The starting design was a 91-residue helical minibinder set against the biotinyl-binding domain of human acetyl-CoA carboxylase 2. Every structure and binding outcome described here was computed, not measured.

Target sequence: FEKENDPTVLRSPSAGKLTQYTVEDGGHVEAGSSYAEMEVMKMIMTLNVQERGRVKYIKRPGAVLEAGCVVARLE

Starting binder sequence: SARDVIRAAQRRAPGMNVDEAIAFLRENKGQFGYGDQIIAAVEEYKRKSRSMSPKERHAFMFRHLEKLEDSEDSMKIFGIVMINLEQRALQ

Folding the sequences together gives this model.
């Protein structure tokens, strides 16, 4: 049981670097779609949403991410 | 080929639970290196992840990624699987 299971809060699954968003700020996504890419150990990984919504940016491209940090929100 | 497995993992991983991830890896084992090691790591994750903190799960993933650094394709396959399992755990 985790207190941070809010599906509207998009957290980083890993330490790494946010390289780009794959949707515009305020853009719509469907469940299962990619919203961003990040670099983990020289590999580019996709970050996906579990629910549909509009993605609102919090971190900027180039930001260093820690595991569990908030990257974006779904509205 | 290992590249085919990577593309399949990219398509399917967002919807896979840990058992589906293990089945996916077993189904494709002959197409990429380090298959047995990767499957064993995900099986260990299945057994232990519920007792791990988020910090411990992250350390687990990175420890295994480091062991795979001499095969970029195998490292990518493991990374895709584990990143998606962690995204599910954060739900």
């Amino acid at each position: 049981f985790e207190k941070e299971n809010d599906p509207t809060v998009l957290r980083s699954p890993s330490a790494g670097k946010l390289t780009q968003y794959t949707v515009e700020d305020g853009g719509h996504v469907e469940a299962g779609s990619s919203y961003a890419e990040m670099e983990v150990m020289k590999m580019i990984m996709t970050l996906n949403v579990q629910e549909r919504g509009r993605v609102k940016y919090i971190k900027r491209p180039g930001a260093v991410l820690e595991a569990g940090c908030v990257v974006a929100r779904l509205e | 080929s290992a590249r085919d497995v990577i593309r399949a993992a990219q398509r399917r991983a967002p919807g896979m639970n840990v058992d589906e991830a293990i089945a996916f890896l077993r189904e494709n084992k002959g197409q990429f290196g380090y298959g047995d090691q990767i499957i064993a790591a995900v099986e260990e994750y299945k057994r232990k992840s519920r007792s791990m903190s988020p910090k411990e799960r992250h350390a687990f993933m990175f420890r295994h990624l480091e062991k795979l650094e001499d095969s970029e394709d195998s490292m990518k396959i493991f990374g895709i699987v584990m990143i998606n399992l962690e995204q599910r755990a954060l739900q």

The binder sat on the target mainly through helices 4 and 5. On helix 4, H58 met the target loop at S14 and A15, while F62 and L65 lay against target M41. Along helix 5, M75 and K76 touched target M43, I80 and I83 covered target M45, and I83, E86, Q87 and L90 surrounded target P13. Each mutant was built on the best binder so far, called the template, and compared with it.

The first mutation, K76I, replaced a lysine that rested on target M43 and hydrogen-bonded to the backbone of target I44. The predicted outcome for binding was a decline. Isoleucine still touched target M43, but the hydrogen bond disappeared, as did contacts made by binder E69, M75 and N84. A branched hydrocarbon may be a poor substitute here for a long, charged side chain.

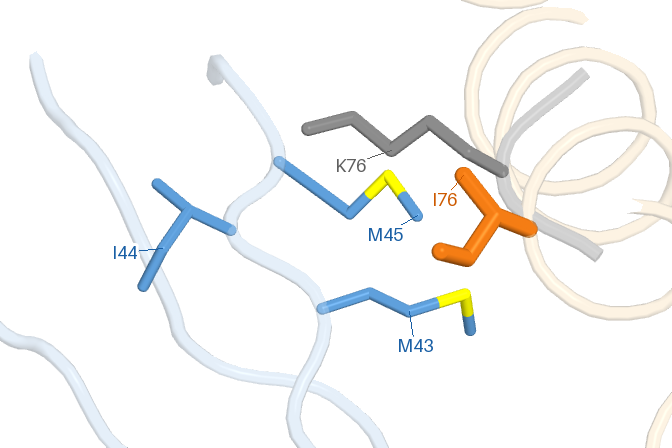
K76I is shown with the old side chain in gray, the new one in orange, and target M43, I44 and M45 in blue. Dashes in these pictures mark polar contacts in a single prediction; the discussion ignores those that don't recur across predictions.

The next mutant combined M61L, K76M and I80F. M61 had grazed target P13 and S14, K76 had engaged target M43 and I44, and I80 had lain on target M45. When these mutations went in, predicted affinity fell sharply. M76 and F80 kept their methionine partners, but the hydrogen bonds to target I44 and S14 were lost. The missing charge or the bulkier ring could have contributed, though neither was isolated.

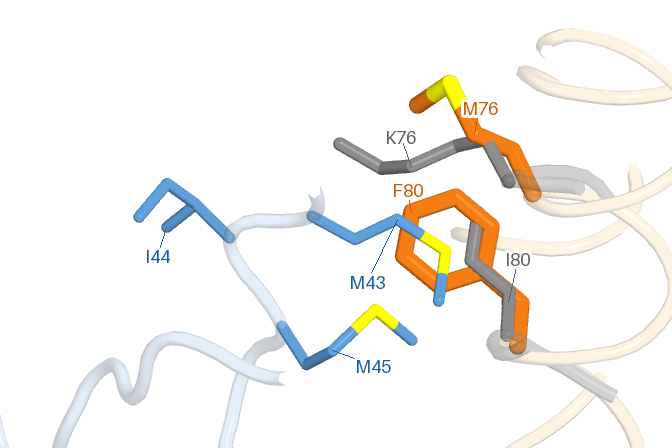
K76M and I80F are shown with target M43, I44 and M45.

K76R exchanged the same lysine, beside target M43 and I44, for arginine. It seemed to leave modelled affinity slightly higher, and this mutant became the template. Arginine stayed against target M43 without the backbone hydrogen bond, which suggests that length and positive charge mattered more than that particular bond.

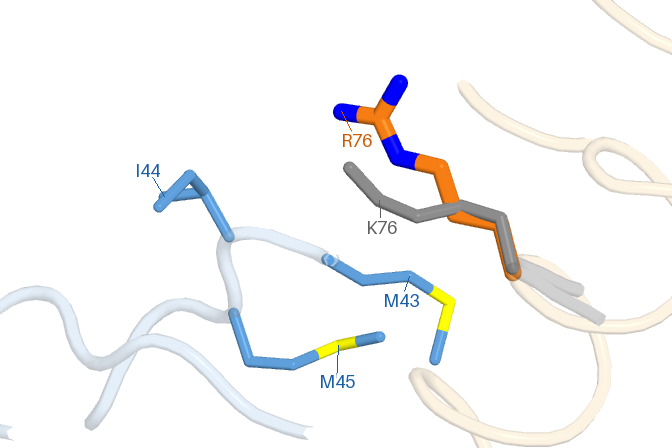
K76R is shown with target M43, I44 and M45.

H58F and I83F were tried together. H58 had touched target S14 and A67, with hydrogen bonds to target S14 and the A15 backbone, while I83 had covered target P13 and M45. The variant showed reduced predicted binding. F83 reached further, adding target S14, M38, V40 and L47, but F58 made no hydrogen bonds and binder F62 lost target V40 and M41. The new rings may have gained contact in one place by disturbing the fit in another.

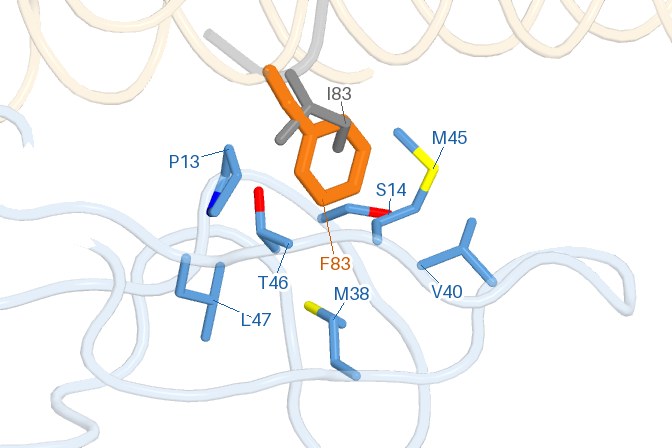
I83F is shown among target P13, S14, M38, V40, M45 and L47.

F62M changed the phenylalanine lying against target V40 and M41. The computed outcome was essentially no change in binding, so the template stayed. Methionine kept target M41 but not V40, and binder R88 gained a hydrogen bond to target Q50. A flexible hydrophobic chain could apparently stand in for the ring.

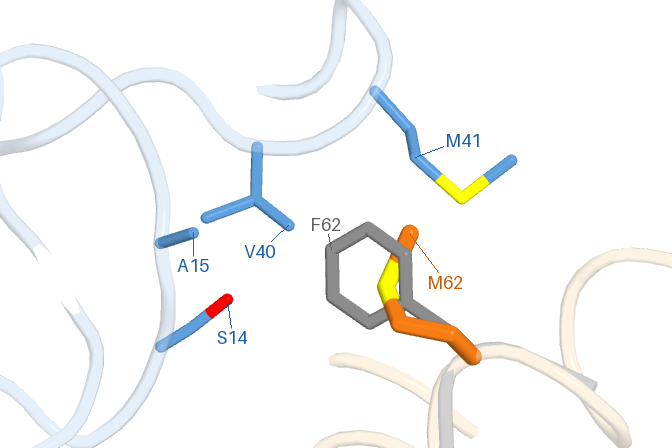
F62M is shown with target S14, A15, V40 and M41.

P14L, M75L and Q87H came as a set. P14 had touched target N48, M75 had met target M43, and Q87 had rested on target P13 and L47 while hydrogen-bonding to the target N48 backbone. With these mutations, predicted affinity fell steeply. The binder could no longer be placed reliably, so its new contacts were unknown. Losing the glutamine's backbone bond is one possible cause, but any of the mutations could have been responsible.

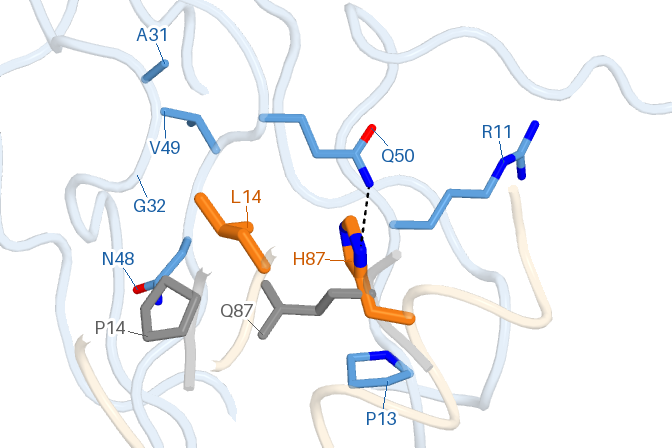
Q87H and P14L are shown with target residues including R11, P13, N48 and Q50.

E69V altered a loop glutamate that only brushed target M41 in the template. It appeared to leave predicted affinity where it was, and was not kept. Valine touched target M41 just as lightly, so the position was probably too peripheral to profit from a hydrophobic side chain.

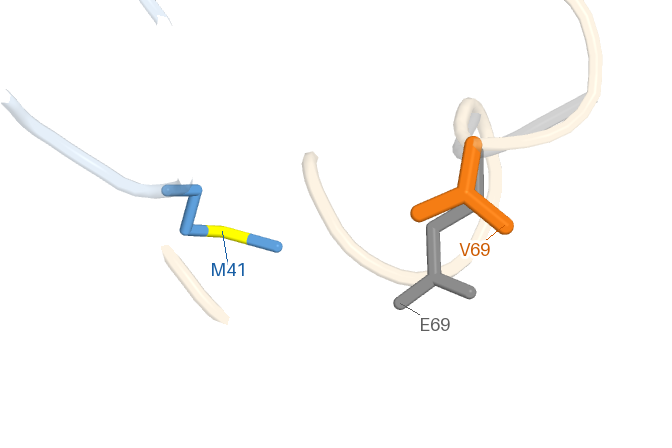
E69V is shown beside target M41.

G33E and H58S paired a loop glycine that had no lasting target contact with the histidine facing target S14, A15 and A67. The variant showed improved predicted binding and became the template. Serine kept only the hydrogen bond to the target A15 backbone, while binder F62 now reached target A15 and binder L65 reached target M43. A smaller residue may have let helix 4 settle more snugly, although this mutant alone could not separate the two mutations.

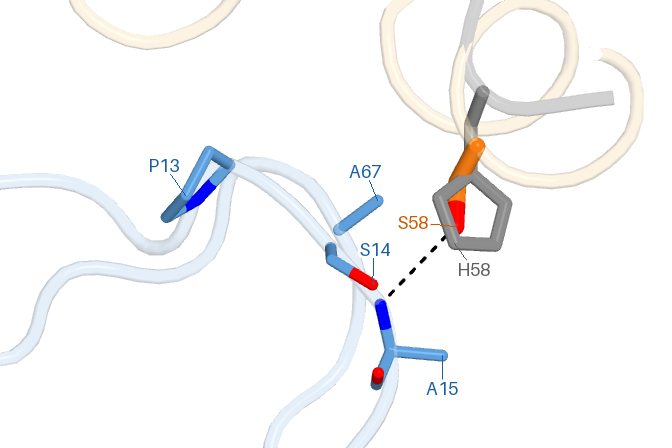
H58S is shown with target P13, S14, A15 and A67.

K55F, R76L and Q87V were introduced together. K55 had skimmed target A67, R76 had leaned on target M43, and Q87 had engaged target P13, L47 and the N48 backbone. The predicted outcome for binding was a large decline. No dependable bound arrangement emerged from which to read contacts. The result was consistent with a need for charge at binder position 76 or glutamine at 87, without proving either.

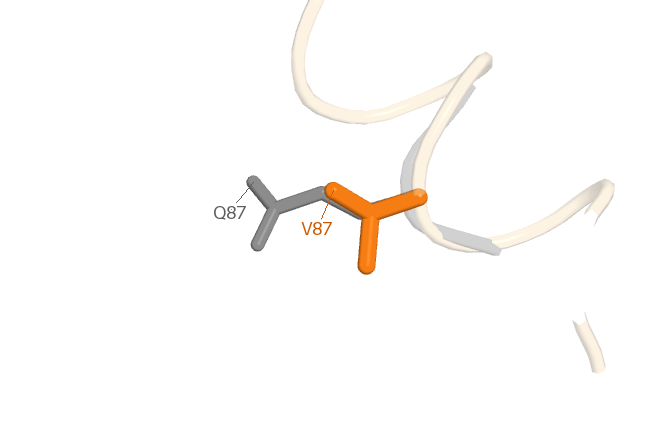
Q87V is shown with the old binder laid onto the new pose and no target residue near enough to draw.

F62V shortened a side chain that by now spanned target A15, V40 and M41. When valine went in, modelled affinity fell slightly. It reached only target M41, and binder S58 lost its hydrogen bond to target A15. Valine is hydrophobic, but it probably lacked the reach that phenylalanine and methionine offered.

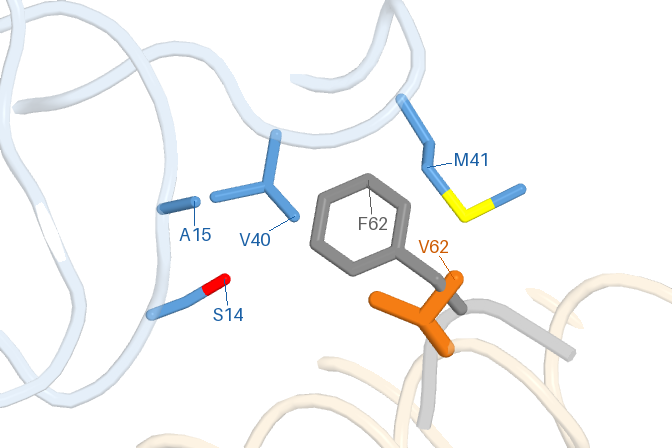
F62V is shown with target S14, A15, V40 and M41.

N84H replaced an asparagine that hydrogen-bonded to target N48. It seemed to leave computed affinity about level, and the template was retained. Histidine lay against target N48 and bonded to target T46 instead, plausibly an even trade of polar partners along that strand.

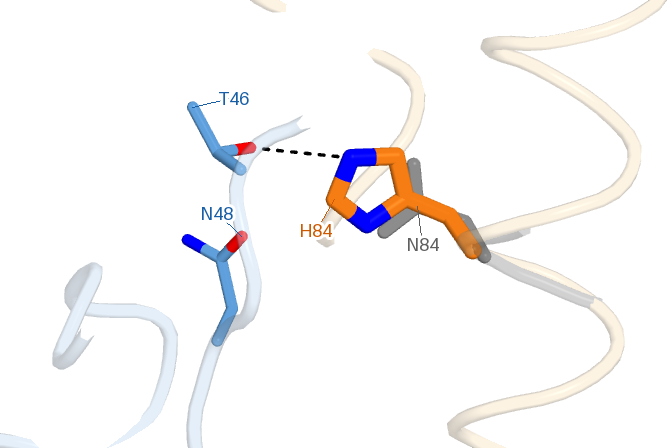
N84H is shown with target T46 and N48.

A9L and S74A changed residues in helices 1 and 5, neither in regular contact with the target. The variant showed essentially unchanged predicted binding and was set aside. The new side chains also stayed off the target. Elsewhere, a salt bridge formed between binder R57 and target E4, perhaps offset by lost contacts with target M43 and M45.

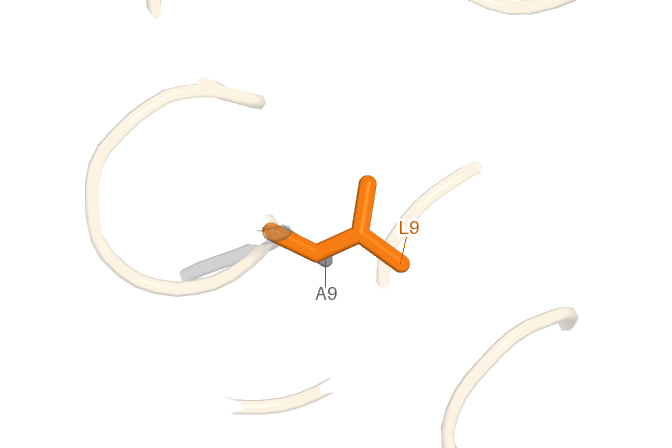
A9L is shown with no target residue close enough to draw.

F62M was then paired with A89W. F62 had covered target A15, V40 and M41, while A89 had just reached target N5. The predicted outcome was no real change in binding, and neither mutation was carried forward. Methionine kept all of the ring's partners, and tryptophan only grazed target E4 and N5, apparently finding nowhere to bury its large surface.

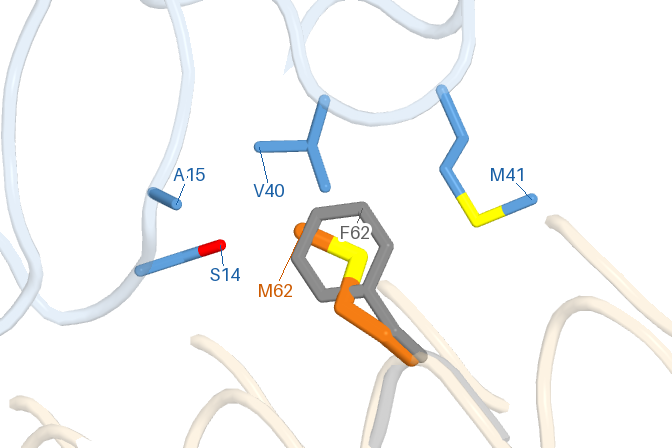
F62M is shown against target S14, A15, V40 and M41.

S58H put histidine back in place of the serine bonded to the target A15 backbone, with binder E33 still present. When histidine returned, predicted affinity fell. It touched target S14, A15 and A67 and added a hydrogen bond to target S14, yet binder F62, L65 and I80 lost contact with target A15, M43 and M45, respectively. This isolated a benefit of serine, and suggested that histidine made its own contacts at the expense of hydrophobic packing elsewhere.

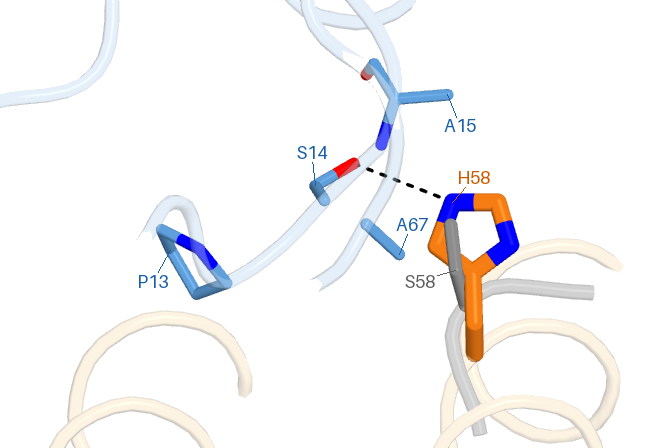
S58H is shown with target P13, S14, A15 and A67.

V18I, R63E and E86M formed the next mutant. V18 and R63 had made no consistent target contact, whereas E86 had rested on target P13. The combination appeared to leave predicted affinity slightly higher, and it became the template. I18 and E63 remained off the interface, and M86 kept the contact with target P13. Methionine may suit proline's nonpolar ring better than a charged glutamate does, but the gain could not be assigned to one mutation.

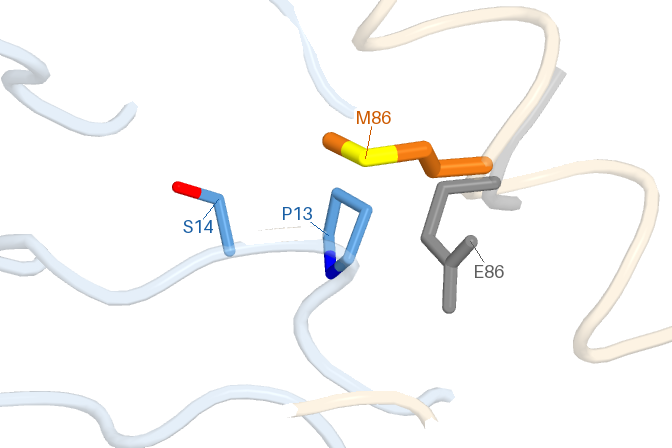
E86M is shown with target P13 and S14.

F62M and S74A were combined on this template, where F62 lay on target A15, V40 and M41 and S74 had no stable target partner. The variant showed about the same predicted binding and was not adopted. Methionine again covered the same patch and alanine stayed clear of the target, supporting the idea that binder position 62 needed hydrophobic reach more than aromaticity.

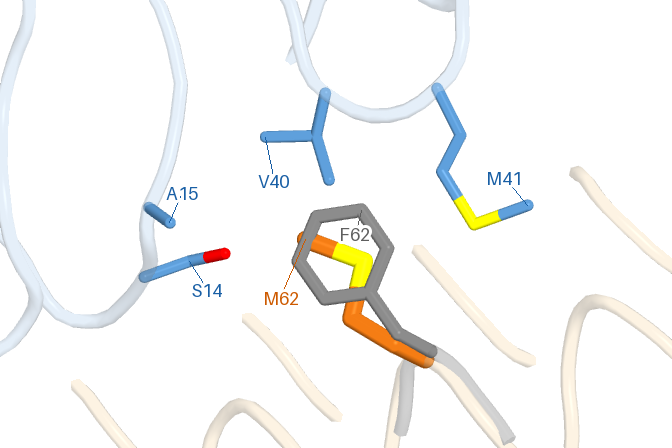
F62M is shown beside target S14, A15, V40 and M41.

K29R changed a helix 2 lysine with no persistent target contact. The computed outcome for binding was no appreciable change, and the template stood. Arginine likewise stayed off the target, as might be expected of a conservative swap outside the interface. A new salt bridge between binder R88 and target E2 brought no evident net benefit.

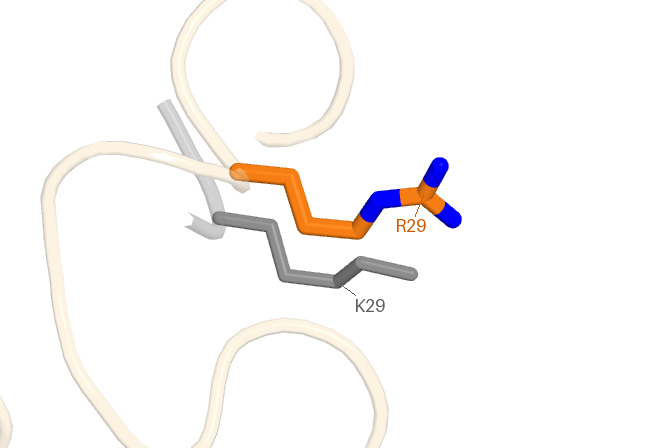
K29R is shown with no target residue near enough to draw.

The best design overall carried V18I, G33E, H58S, R63E, K76R and E86M. Its predicted binding was far better than that of the starting design, and its interface was modelled with confidence.

Final binder sequence: SARDVIRAAQRRAPGMNIDEAIAFLRENKGQFEYGDQIIAAVEEYKRKSRSMSPKERSAFMFEHLEKLEDSEDSMRIFGIVMINLMQRALQ

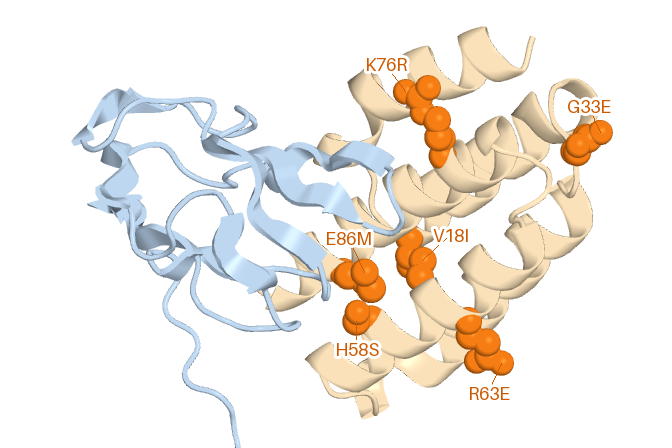
The whole final complex is shown with the target in pale blue, the binder in pale orange, and the side chains that differ from the start as orange spheres.

The predictions favored a binder that covered the target's proline and methionines with nonpolar side chains and secured the edges with polar ones. On helix 4, that meant a small serine at 58 bonded to the target A15 backbone, phenylalanine or methionine at 62 across target A15, V40 and M41, and L65 against target M41 and M43. Nearby, binder P54 lay on target A67 and G68, and binder K55 formed a salt bridge with target E66. On helix 5, position 76 favored a long, positive side chain beside target M43, with arginine slightly ahead of lysine. Binder M75, I80, I83, M86 and L90 formed a hydrophobic stripe over target M43, M45 and P13, while binder Q87 and Q91 hydrogen-bonded to target N48 and Q50, although none of these positions was tested alone.

The predictions disfavored histidine at binder position 58, isoleucine at 76 and, mildly, valine at 62. Replacing Q87 or placing phenylalanine at 58, 80 or 83 also looked risky, though only combined mutants supplied that evidence. Extra contacts from one side chain did not ensure better predicted binding, especially when the surrounding hydrophobic packing was lost.